# Designing a nanobody against YcgZ

The surface this nanobody covers is mostly helical: a leucine-rich patch bordered by an aspartate and several basic side chains. It belongs to YcgZ, a two-component-system connector protein from Enterobacterales. Every structure and outcome here is predicted, and none comes from a measurement.

Target sequence: MQQQRWTPGTNKALAPRFEMADMDIPTQQETLGQIVADILRAGQSVNRKAICARLLTKLDGVSSKEMEKHYHGLLALVLGRE

Starting nanobody: EVQLVESGGGLVQAGGSLRLFCAASGFNVDYYSMAWLRQAPGKRREWVADILIDGRIGYADSVKDRFTISRDNAKNTVSLQMNSLKPEDTAIYFCARAKNRDVFDHIGTPDRVDYWGQGTQVTVSS

The predicted pose of the binder on its target:
Amino acid sequence: MQQQRWTPGTNKALAPRFEMADMDIPTQQETLGQIVADILRAGQSVNRKAICARLLTKLDGVSSKEMEKHYHGLLALVLGRE
Amino acid sequence: EVQLVESGGGLVQAGGSLRLFCAASGFNVDYYSMAWLRQAPGKRREWVADILIDGRIGYADSVKDRFTISRDNAKNTVSLQMNSLKPEDTAIYFCARAKNRDVFDHIGTPDRVDYWGQGTQVTVSS
Repeated sequence: MQQQRWTPGTNKALAPRFEMADMDIPTQQETLGQIVADILRAGQSVNRKAICARLLTKLDGVSSKEMEKHYHGLLALVLGRE
Repeated sequence: EVQLVESGGGLVQAGGSLRLFCAASGFNVDYYSMAWLRQAPGKRREWVADILIDGRIGYADSVKDRFTISRDNAKNTVSLQMNSLKPEDTAIYFCARAKNRDVFDHIGTPDRVDYWGQGTQVTVSS
């Protein structure tokens, strides 16, 4: 909503969802931050083992090739692979 | 869907060699702890070898220096090369994937396994 006054000529409902695939892929920092927050909320220590376990669990449920590549990229990062 | 399919089993004479293969689908073998276990008639499944997410490898004492575990990322397979086979190696051999929280730990026992293959029979004649 533009804060000035609503202008009726702009309707976001017409925006196609096809470009949303890129907006649905989080950054590595966003995913890693969420994983770390989840580990801390569970009262667990943050370490490579805990992070990898959560990434692997996310991979088990993934159906999107883009998210699969995202999680594999994070695993490579955490394991020190390039 | 996670699947593990073993192959390469058969009948071999003592002193011979055999290579087992485990074809994985639904995941990348390089990012998990993978293992071979075996079950002889009337016995519990016992750990034979594993290869961990970080590349460390372990072997049961009974097979050390005779068996070699390896991964092939291009084919998404895990292999077990078995040399100098003995009648005591006769068993059904199972490919296994460790639980996600155990990928940095040697499997050691079946209770750390998340997924099993159906197994392949190895029979070593004297």

Numbering runs sequentially along each chain, without an antibody scheme. Target residues are always labelled as such, and all others are the binder's.

The starting design, our initial lead, uses all three binding loops. Tyr31 in CDR1, Ile53 in CDR2, and Val103 and Phe104 in CDR3 cover the target's leucines. Tyr32, Arg97 and Asn100 gather around target Asp60, while Asp105 pairs with target Lys49. Each step makes replacements in the current lead, the best design so far.

1. The binder carrying Asn28→Arg is predicted to underperform the current lead. Asn28, in CDR1, only grazes target His72. With the longer, positive arginine, the nanobody cannot be placed reliably on the target, so contacts do not explain the loss.

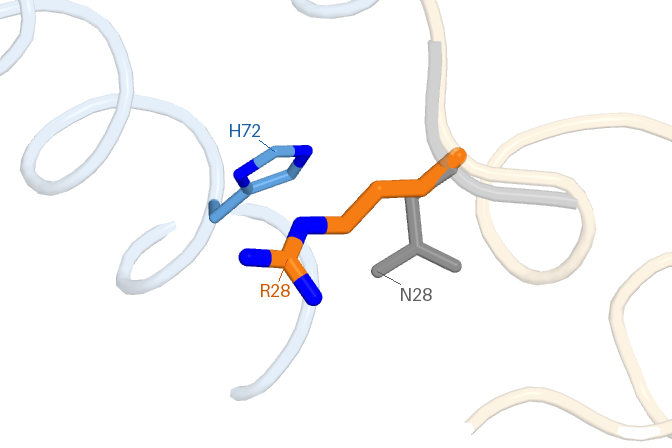
Asn28→Arg is overlaid on the earlier pose near target His72, with the old side chain gray, the new one orange and target residues blue. Here and below, any dashes link polar atoms that lie close in one sampled model; the description keeps to bonds found in a majority of the models.

2. The Tyr31→Pro, Asn100→Asp mutant looks like a setback for predicted binding. Tyr31 lies against target His72, Leu75, Leu79 and Arg81, while Asn100 rests on target Leu56 and hydrogen-bonds to target Thr57 and Asp60. The variant has no dependable pose. Losing the aromatic ring could hurt, as could bringing negative charge toward target Asp60.

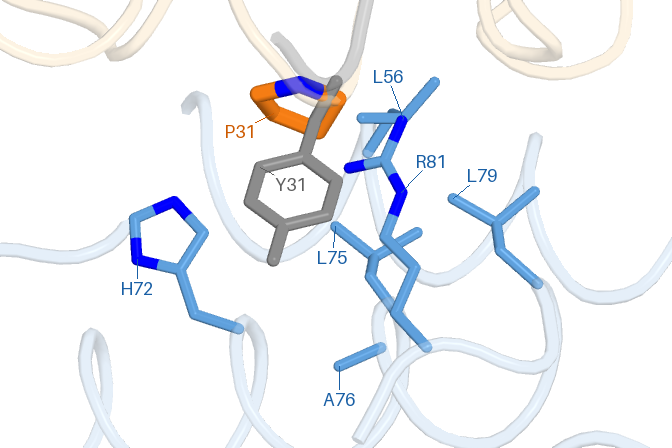
Tyr31→Pro is overlaid on the earlier pose beside target His72, Leu75, Leu79 and Arg81.

3. Judged against the current lead, Tyr32→Arg confers greatly improved predicted binding. Both side chains reach from CDR1 to lie against target Leu56, but tyrosine's hydrogen bond to target Asp60 becomes a salt bridge. Arginine probably suits this spot because its hydrocarbon stem covers the leucine while its positive tip meets the carboxylate. This variant becomes the current lead.

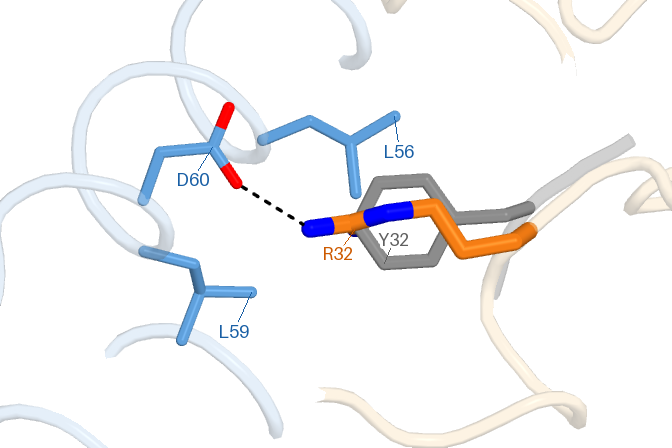
Tyr32→Arg is shown with target Leu56, Leu59 and Asp60.

4. For Arg32→Gln with Arg97→Gln, the binding prediction is strongly unfavorable. Arg32 and CDR3's Arg97 form salt bridges with target Asp60, which neutral glutamine cannot do. No trustworthy pose emerges, but lost charge pairing is a reasonable explanation.

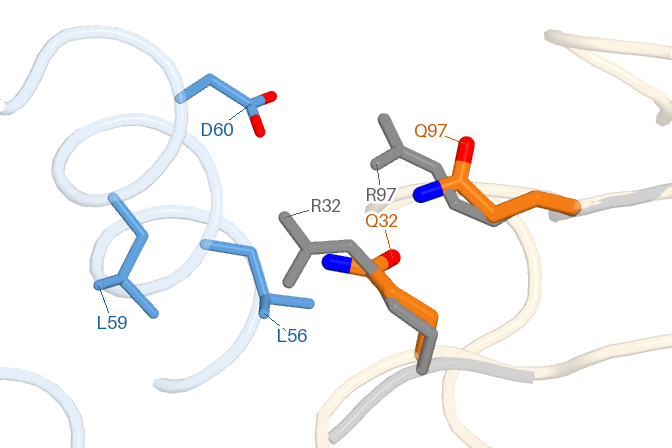
Arg32→Gln and Arg97→Gln are overlaid on the earlier pose near target Leu56, Leu59 and Asp60.

5. After Arg32→Tyr and Asn100→Ile, the modelled interface is plausibly much less stable. Position 32 returns from a salt bridge to a hydrogen bond with target Asp60. Ile100 touches target Ala53 and Leu56 but lacks asparagine's hydrogen bonds. Undoing step 3 might account for the loss by itself, so isoleucine's share is unclear.

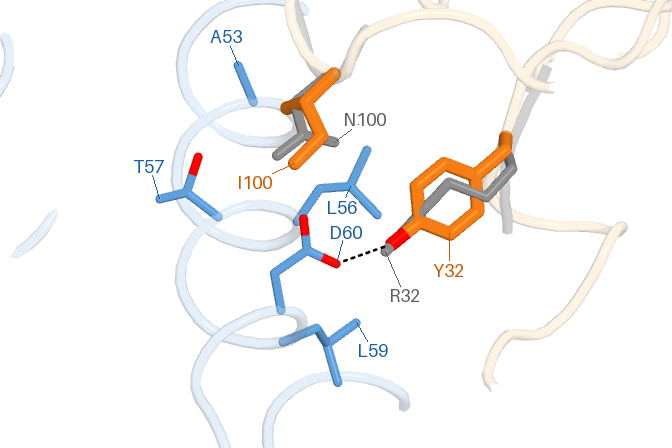
Arg32→Tyr and Asn100→Ile appear with target Ala53, Leu56, Thr57 and Asp60.

6. The binder carrying Asn28→Ser, Asp30→Ser and Asn100→Leu is predicted to fall far short of the current lead. In that lead, CDR1's Asp30 holds target Arg81 through a backbone hydrogen bond and a salt bridge. Serine lacks the charge, and leucine lacks Asn100's polar group. Either could matter, but the variant's placement is too uncertain to tell.

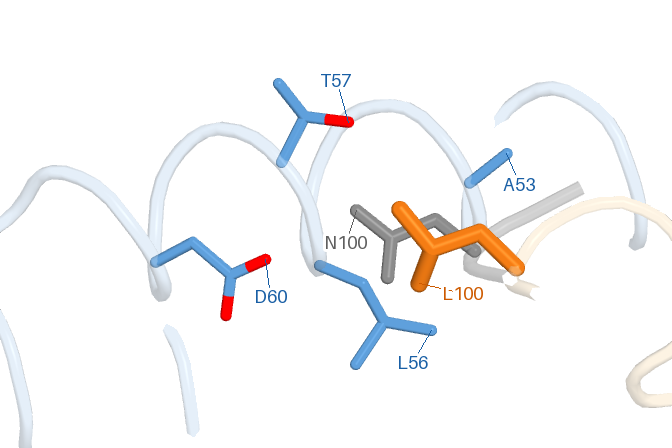
Asn100→Leu is shown with target Ala53, Leu56, Thr57 and Asp60.

7. The Arg101→Glu, Asp105→Thr mutant looks like an improvement in predicted binding. In CDR3, position 101 only brushes target Lys49 and Ala53 before and after, while Thr105 gives up aspartate's salt bridge to target Lys49. These contacts do not explain the gain, although turning position 101 negative near that lysine may ease repulsion. Both replacements are carried forward.

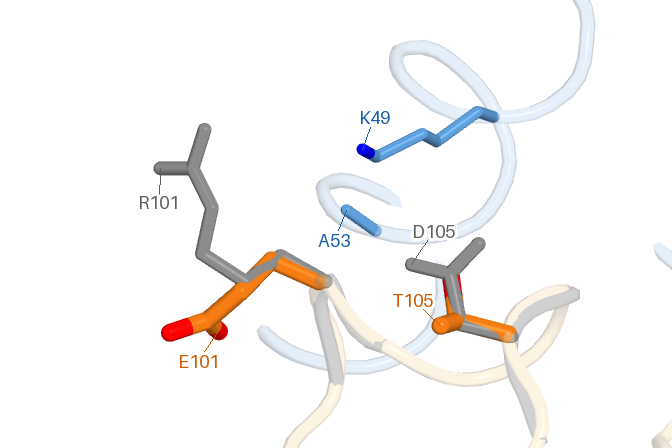
Arg101→Glu and Asp105→Thr appear with target Lys49 and Ala53.

8. Compared with the current lead, Ile53→Met, Glu101→Arg and Thr105→Glu together diminish predicted binding. Met53 keeps isoleucine's contact with target Leu79 and backbone hydrogen bond to target Arg81, and also reaches target Cys52. Glu105 gains a salt bridge to target Lys49, which Arg101 merely skims. Methionine's flexibility or the restored positive charge may outweigh the added contacts.

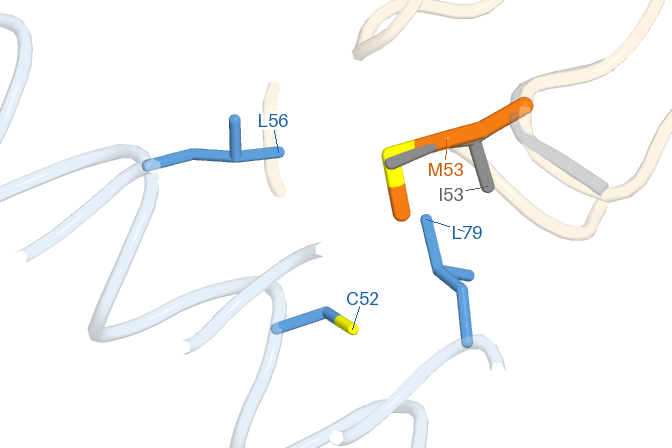
Ile53→Met is shown with target Cys52, Leu56 and Leu79.

9. For Asn28→Asp, Tyr31→Val and Ile53→Trp, the computed effect is strongly unfavorable. Tyr31 and Ile53 both lean on target Leu79, whereas Asn28 is peripheral. Valine may cover too little of the patch and tryptophan may crowd it, but without a reliable pose these remain guesses.

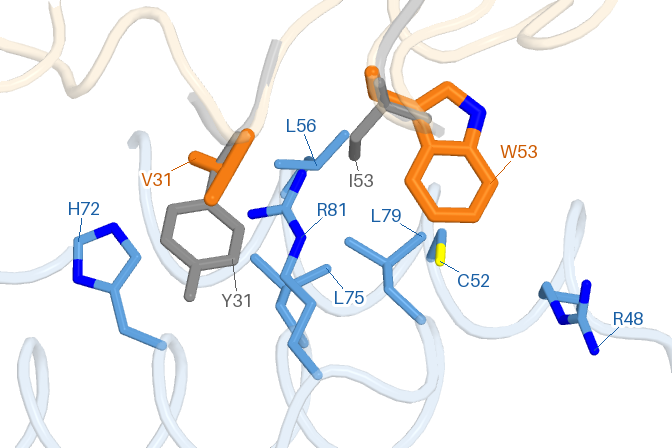
Tyr31→Val and Ile53→Trp are overlaid on the earlier pose near target Cys52, His72, Leu75, Leu79 and Arg81.

10. After Thr105→Glu, Gly108→Arg and Thr109→Asp, the modelled interface is plausibly more stable. Glu105 forms a salt bridge with target Lys49, where threonine had no lasting contact. Positions 108 and 109, also in CDR3, have no persistent target partner before or after. The bridge is the simplest explanation, though it is not isolated and also appeared in step 8's losing combination. All three replacements join the current lead.

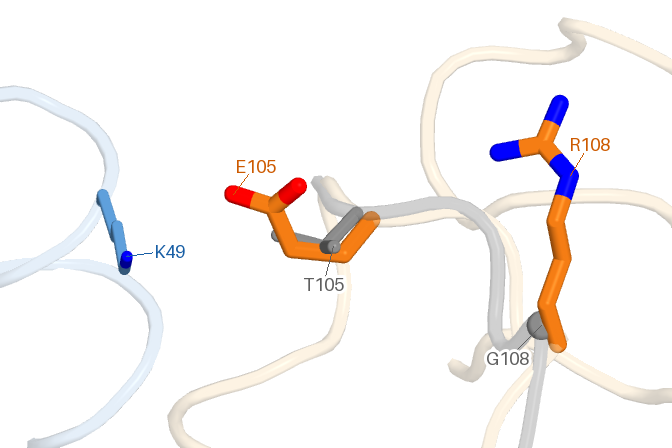
Thr105→Glu and Gly108→Arg appear with target Lys49.

11. The binder carrying Ile53→Leu and Val103→Ser is predicted to bind less well than the current lead. Leu53 preserves isoleucine's contacts and adds target Cys52, but small, polar Ser103 scarcely reaches target Leu56, which valine covered. Lost nonpolar packing is a likely cost, although leucine's different branching could contribute.

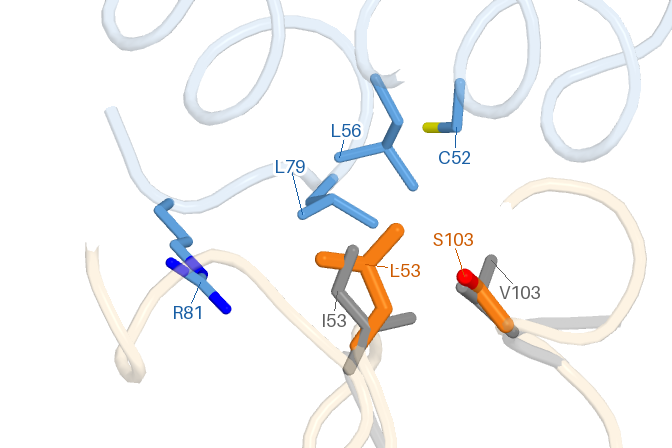
Ile53→Leu and Val103→Ser are shown with target Cys52, Leu56, Leu79 and Arg81.

12. The Phe104→Glu mutant looks like a move backward in predicted binding. The phenyl ring lies against target Arg48, Lys49, Cys52 and Leu79. Glutamate still touches target Lys49 and forms a salt bridge with target Arg48, as binder Asp54 now does too, but it leaves target Cys52 and Leu79. The new charge pairing apparently cannot repay the lost hydrophobic contact.

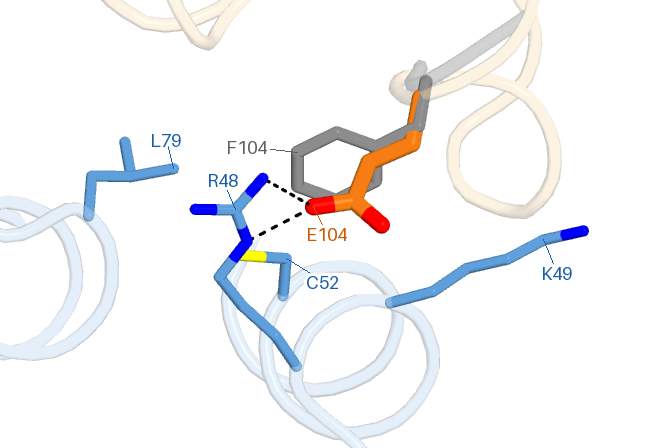
Phe104→Glu appears with target Arg48, Lys49, Cys52 and Leu79.

13. Judged against the current lead, Arg32→Lys with Arg97→Leu confers much weaker predicted binding. Lys32 keeps the salt bridge to target Asp60 but no longer rests on target Leu56. Leu97 loses its own bridge to that aspartate and finds no steady partner. A positive charge at position 32 alone seems insufficient, though the two effects cannot be separated.

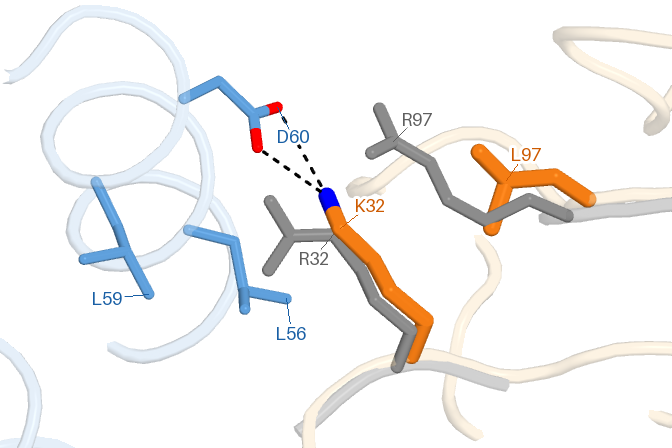
Arg32→Lys and Arg97→Leu are shown with target Leu56, Leu59 and Asp60.

14. For Asn100→Asp, Glu101→Arg and Asp114→Ala, the binding prediction is sharply unfavorable. Asp100 stays against target Leu56 but trades asparagine's hydrogen bonds for a negative charge beside target Asp60. Backbone hydrogen bonds appear between Arg101 and target Lys49, and between Arg32 and target Leu56, without rescuing the design. Position 114, in CDR3, has no steady contact either way. Repulsion at position 100 is a natural suspect, with Arg101 possibly contributing.

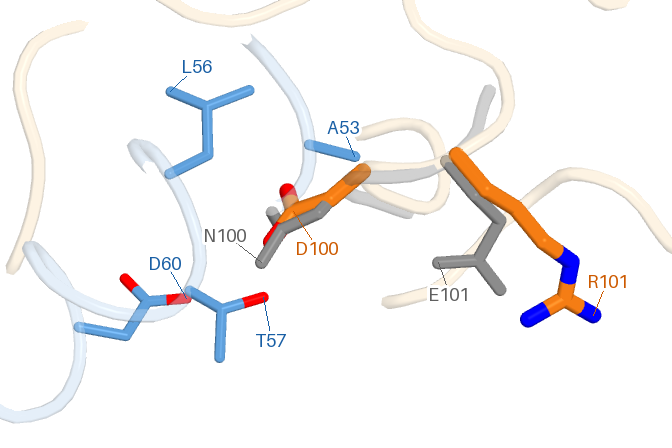
Asn100→Asp and Glu101→Arg appear with target Ala53, Leu56, Thr57 and Asp60.

15. After Asp30→Ser, Arg32→Tyr and Phe104→Leu, the modelled interface is plausibly far less stable. Ser30 lets go of target Arg81. Tyr32 adds contact with target Leu59 but offers target Asp60 only a hydrogen bond. Leu104 stays against target Arg48 and Lys49 while missing target Cys52 and Leu79. The latter two changes echo steps 3 and 12, so several losses probably combine.

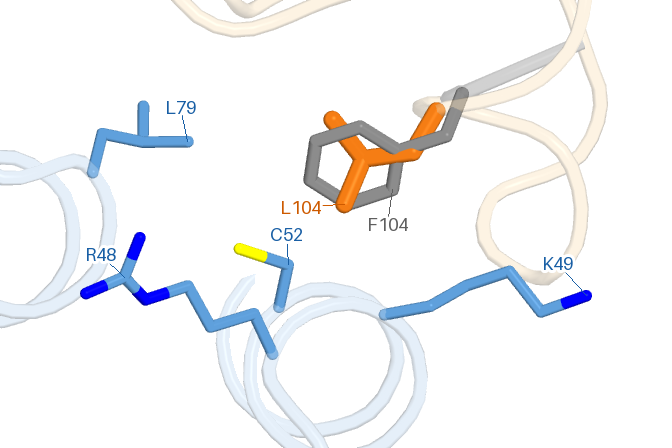
Phe104→Leu is shown with target Arg48, Lys49, Cys52 and Leu79.

16. The binder carrying Asn100→Pro is predicted to roughly match the current lead. Proline gives up the hydrogen bonds to target Thr57 and Asp60 and settles against target Ala53 and Leu56. Meanwhile Arg32 gains a hydrogen bond to the backbone of target Leu56, and Asp114 comes near the like-charged target Asp60. Gains and losses may cancel, suggesting that asparagine's hydrogen bonds are replaceable. The current lead keeps Asn100.

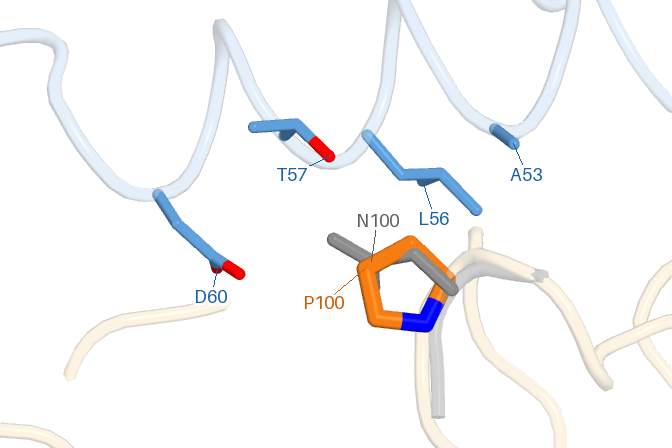
Asn100→Pro appears with target Ala53, Leu56, Thr57 and Asp60.

17. The Tyr31→Asn mutant looks like a major setback for predicted binding. Asparagine hydrogen-bonds to target His72 and Arg81 and still touches target Leu75, but loses target Leu79. Tyrosine spanned all of these, so this stretch appears to reward a broad ring more than added polar bonds.

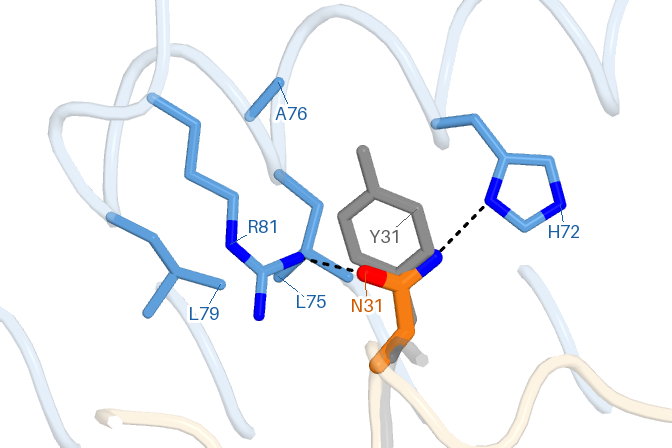
Tyr31→Asn is shown with target His72, Leu75, Leu79 and Arg81.

18. Relative to the current lead, Asn100→Met greatly diminishes predicted binding. Methionine lies along target Leu56, Thr57 and Asp60 without asparagine's hydrogen bonds, and Arg32 and Arg97 lose their salt bridges to target Asp60. Since proline shed the same hydrogen bonds at little cost, the likelier problem is a long side chain disrupting the arginines.

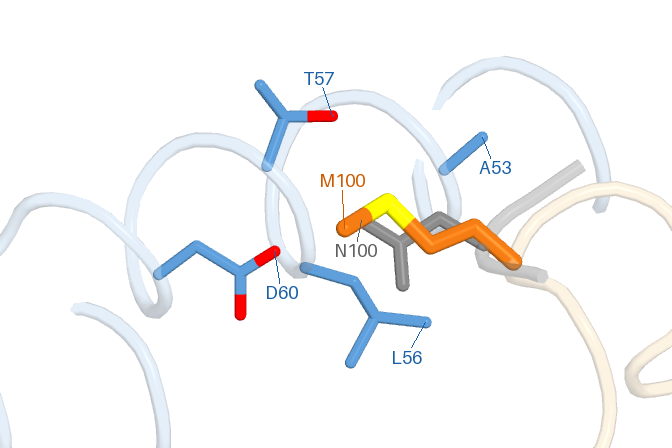
Asn100→Met appears with target Ala53, Leu56, Thr57 and Asp60.

19. For Asp30→Glu, Ile53→Tyr and Val103→Ser, the computed effect is strongly unfavorable. In the current lead, Asp30 and Ile53 make backbone hydrogen bonds with target Arg81, Ile53 covers target Leu79, and Val103 covers target Leu56. The variant finds no convincing pose, so crowding by tyrosine and lost packing at serine are only possibilities.

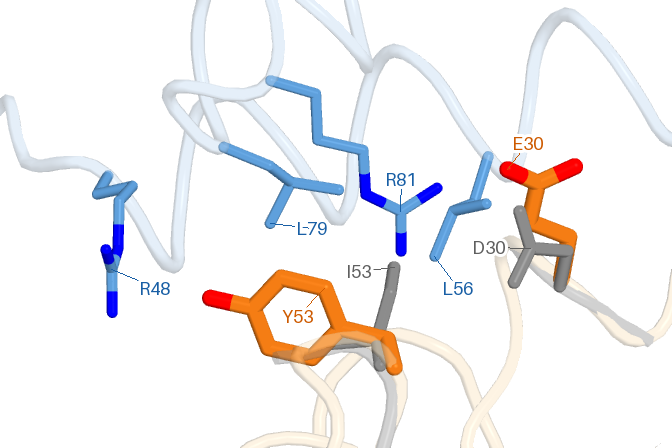
Ile53→Tyr and Asp30→Glu are overlaid on the earlier pose near target Arg48, Leu56, Leu79 and Arg81.

The best design overall comes from step 10. It differs from the start by Tyr32→Arg, Arg101→Glu, Asp105→Glu, Gly108→Arg and Thr109→Asp. It is predicted to bind far better than the starting nanobody, and its interface is modelled with confidence.

Final nanobody: EVQLVESGGGLVQAGGSLRLFCAASGFNVDYRSMAWLRQAPGKRREWVADILIDGRIGYADSVKDRFTISRDNAKNTVSLQMNSLKPEDTAIYFCARAKNEDVFEHIRDPDRVDYWGQGTQVTVSS

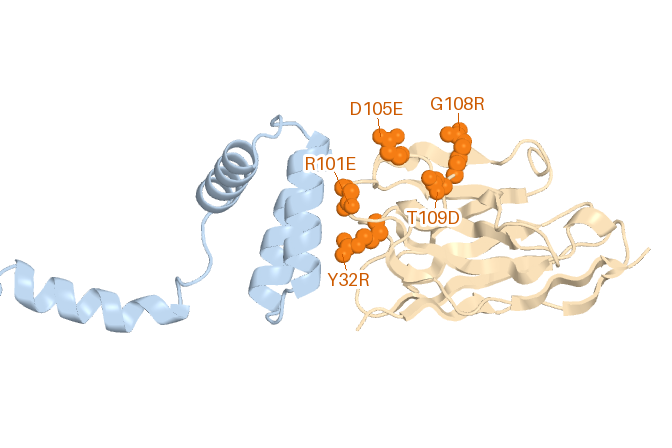
The final complex shows the target in pale blue, the binder in pale orange and the side chains that differ from the start as orange spheres.

The predictions favor a binder that brings positive charge to target Asp60 and covers the target's leucines. Arginine at position 32 has the clearest support, and its partner Arg97 was replaced only in losing combinations. Beside them, position 100 accepts compact asparagine or proline. Methionine is disfavored there, as is every combination tried with aspartate, isoleucine or leucine.

On the hydrophobic patch, the predictions favor aromatic rings at positions 31 and 104. Less direct evidence, from combined replacements, supports branched, nonpolar Ile53 and Val103, Asp30 beside target Arg81, and glutamates at positions 101 and 105 near target Lys49. Above all, the models argue against stripping positive charge from around target Asp60, crowding the arginines there, or exchanging aromatic packing for extra polar contacts.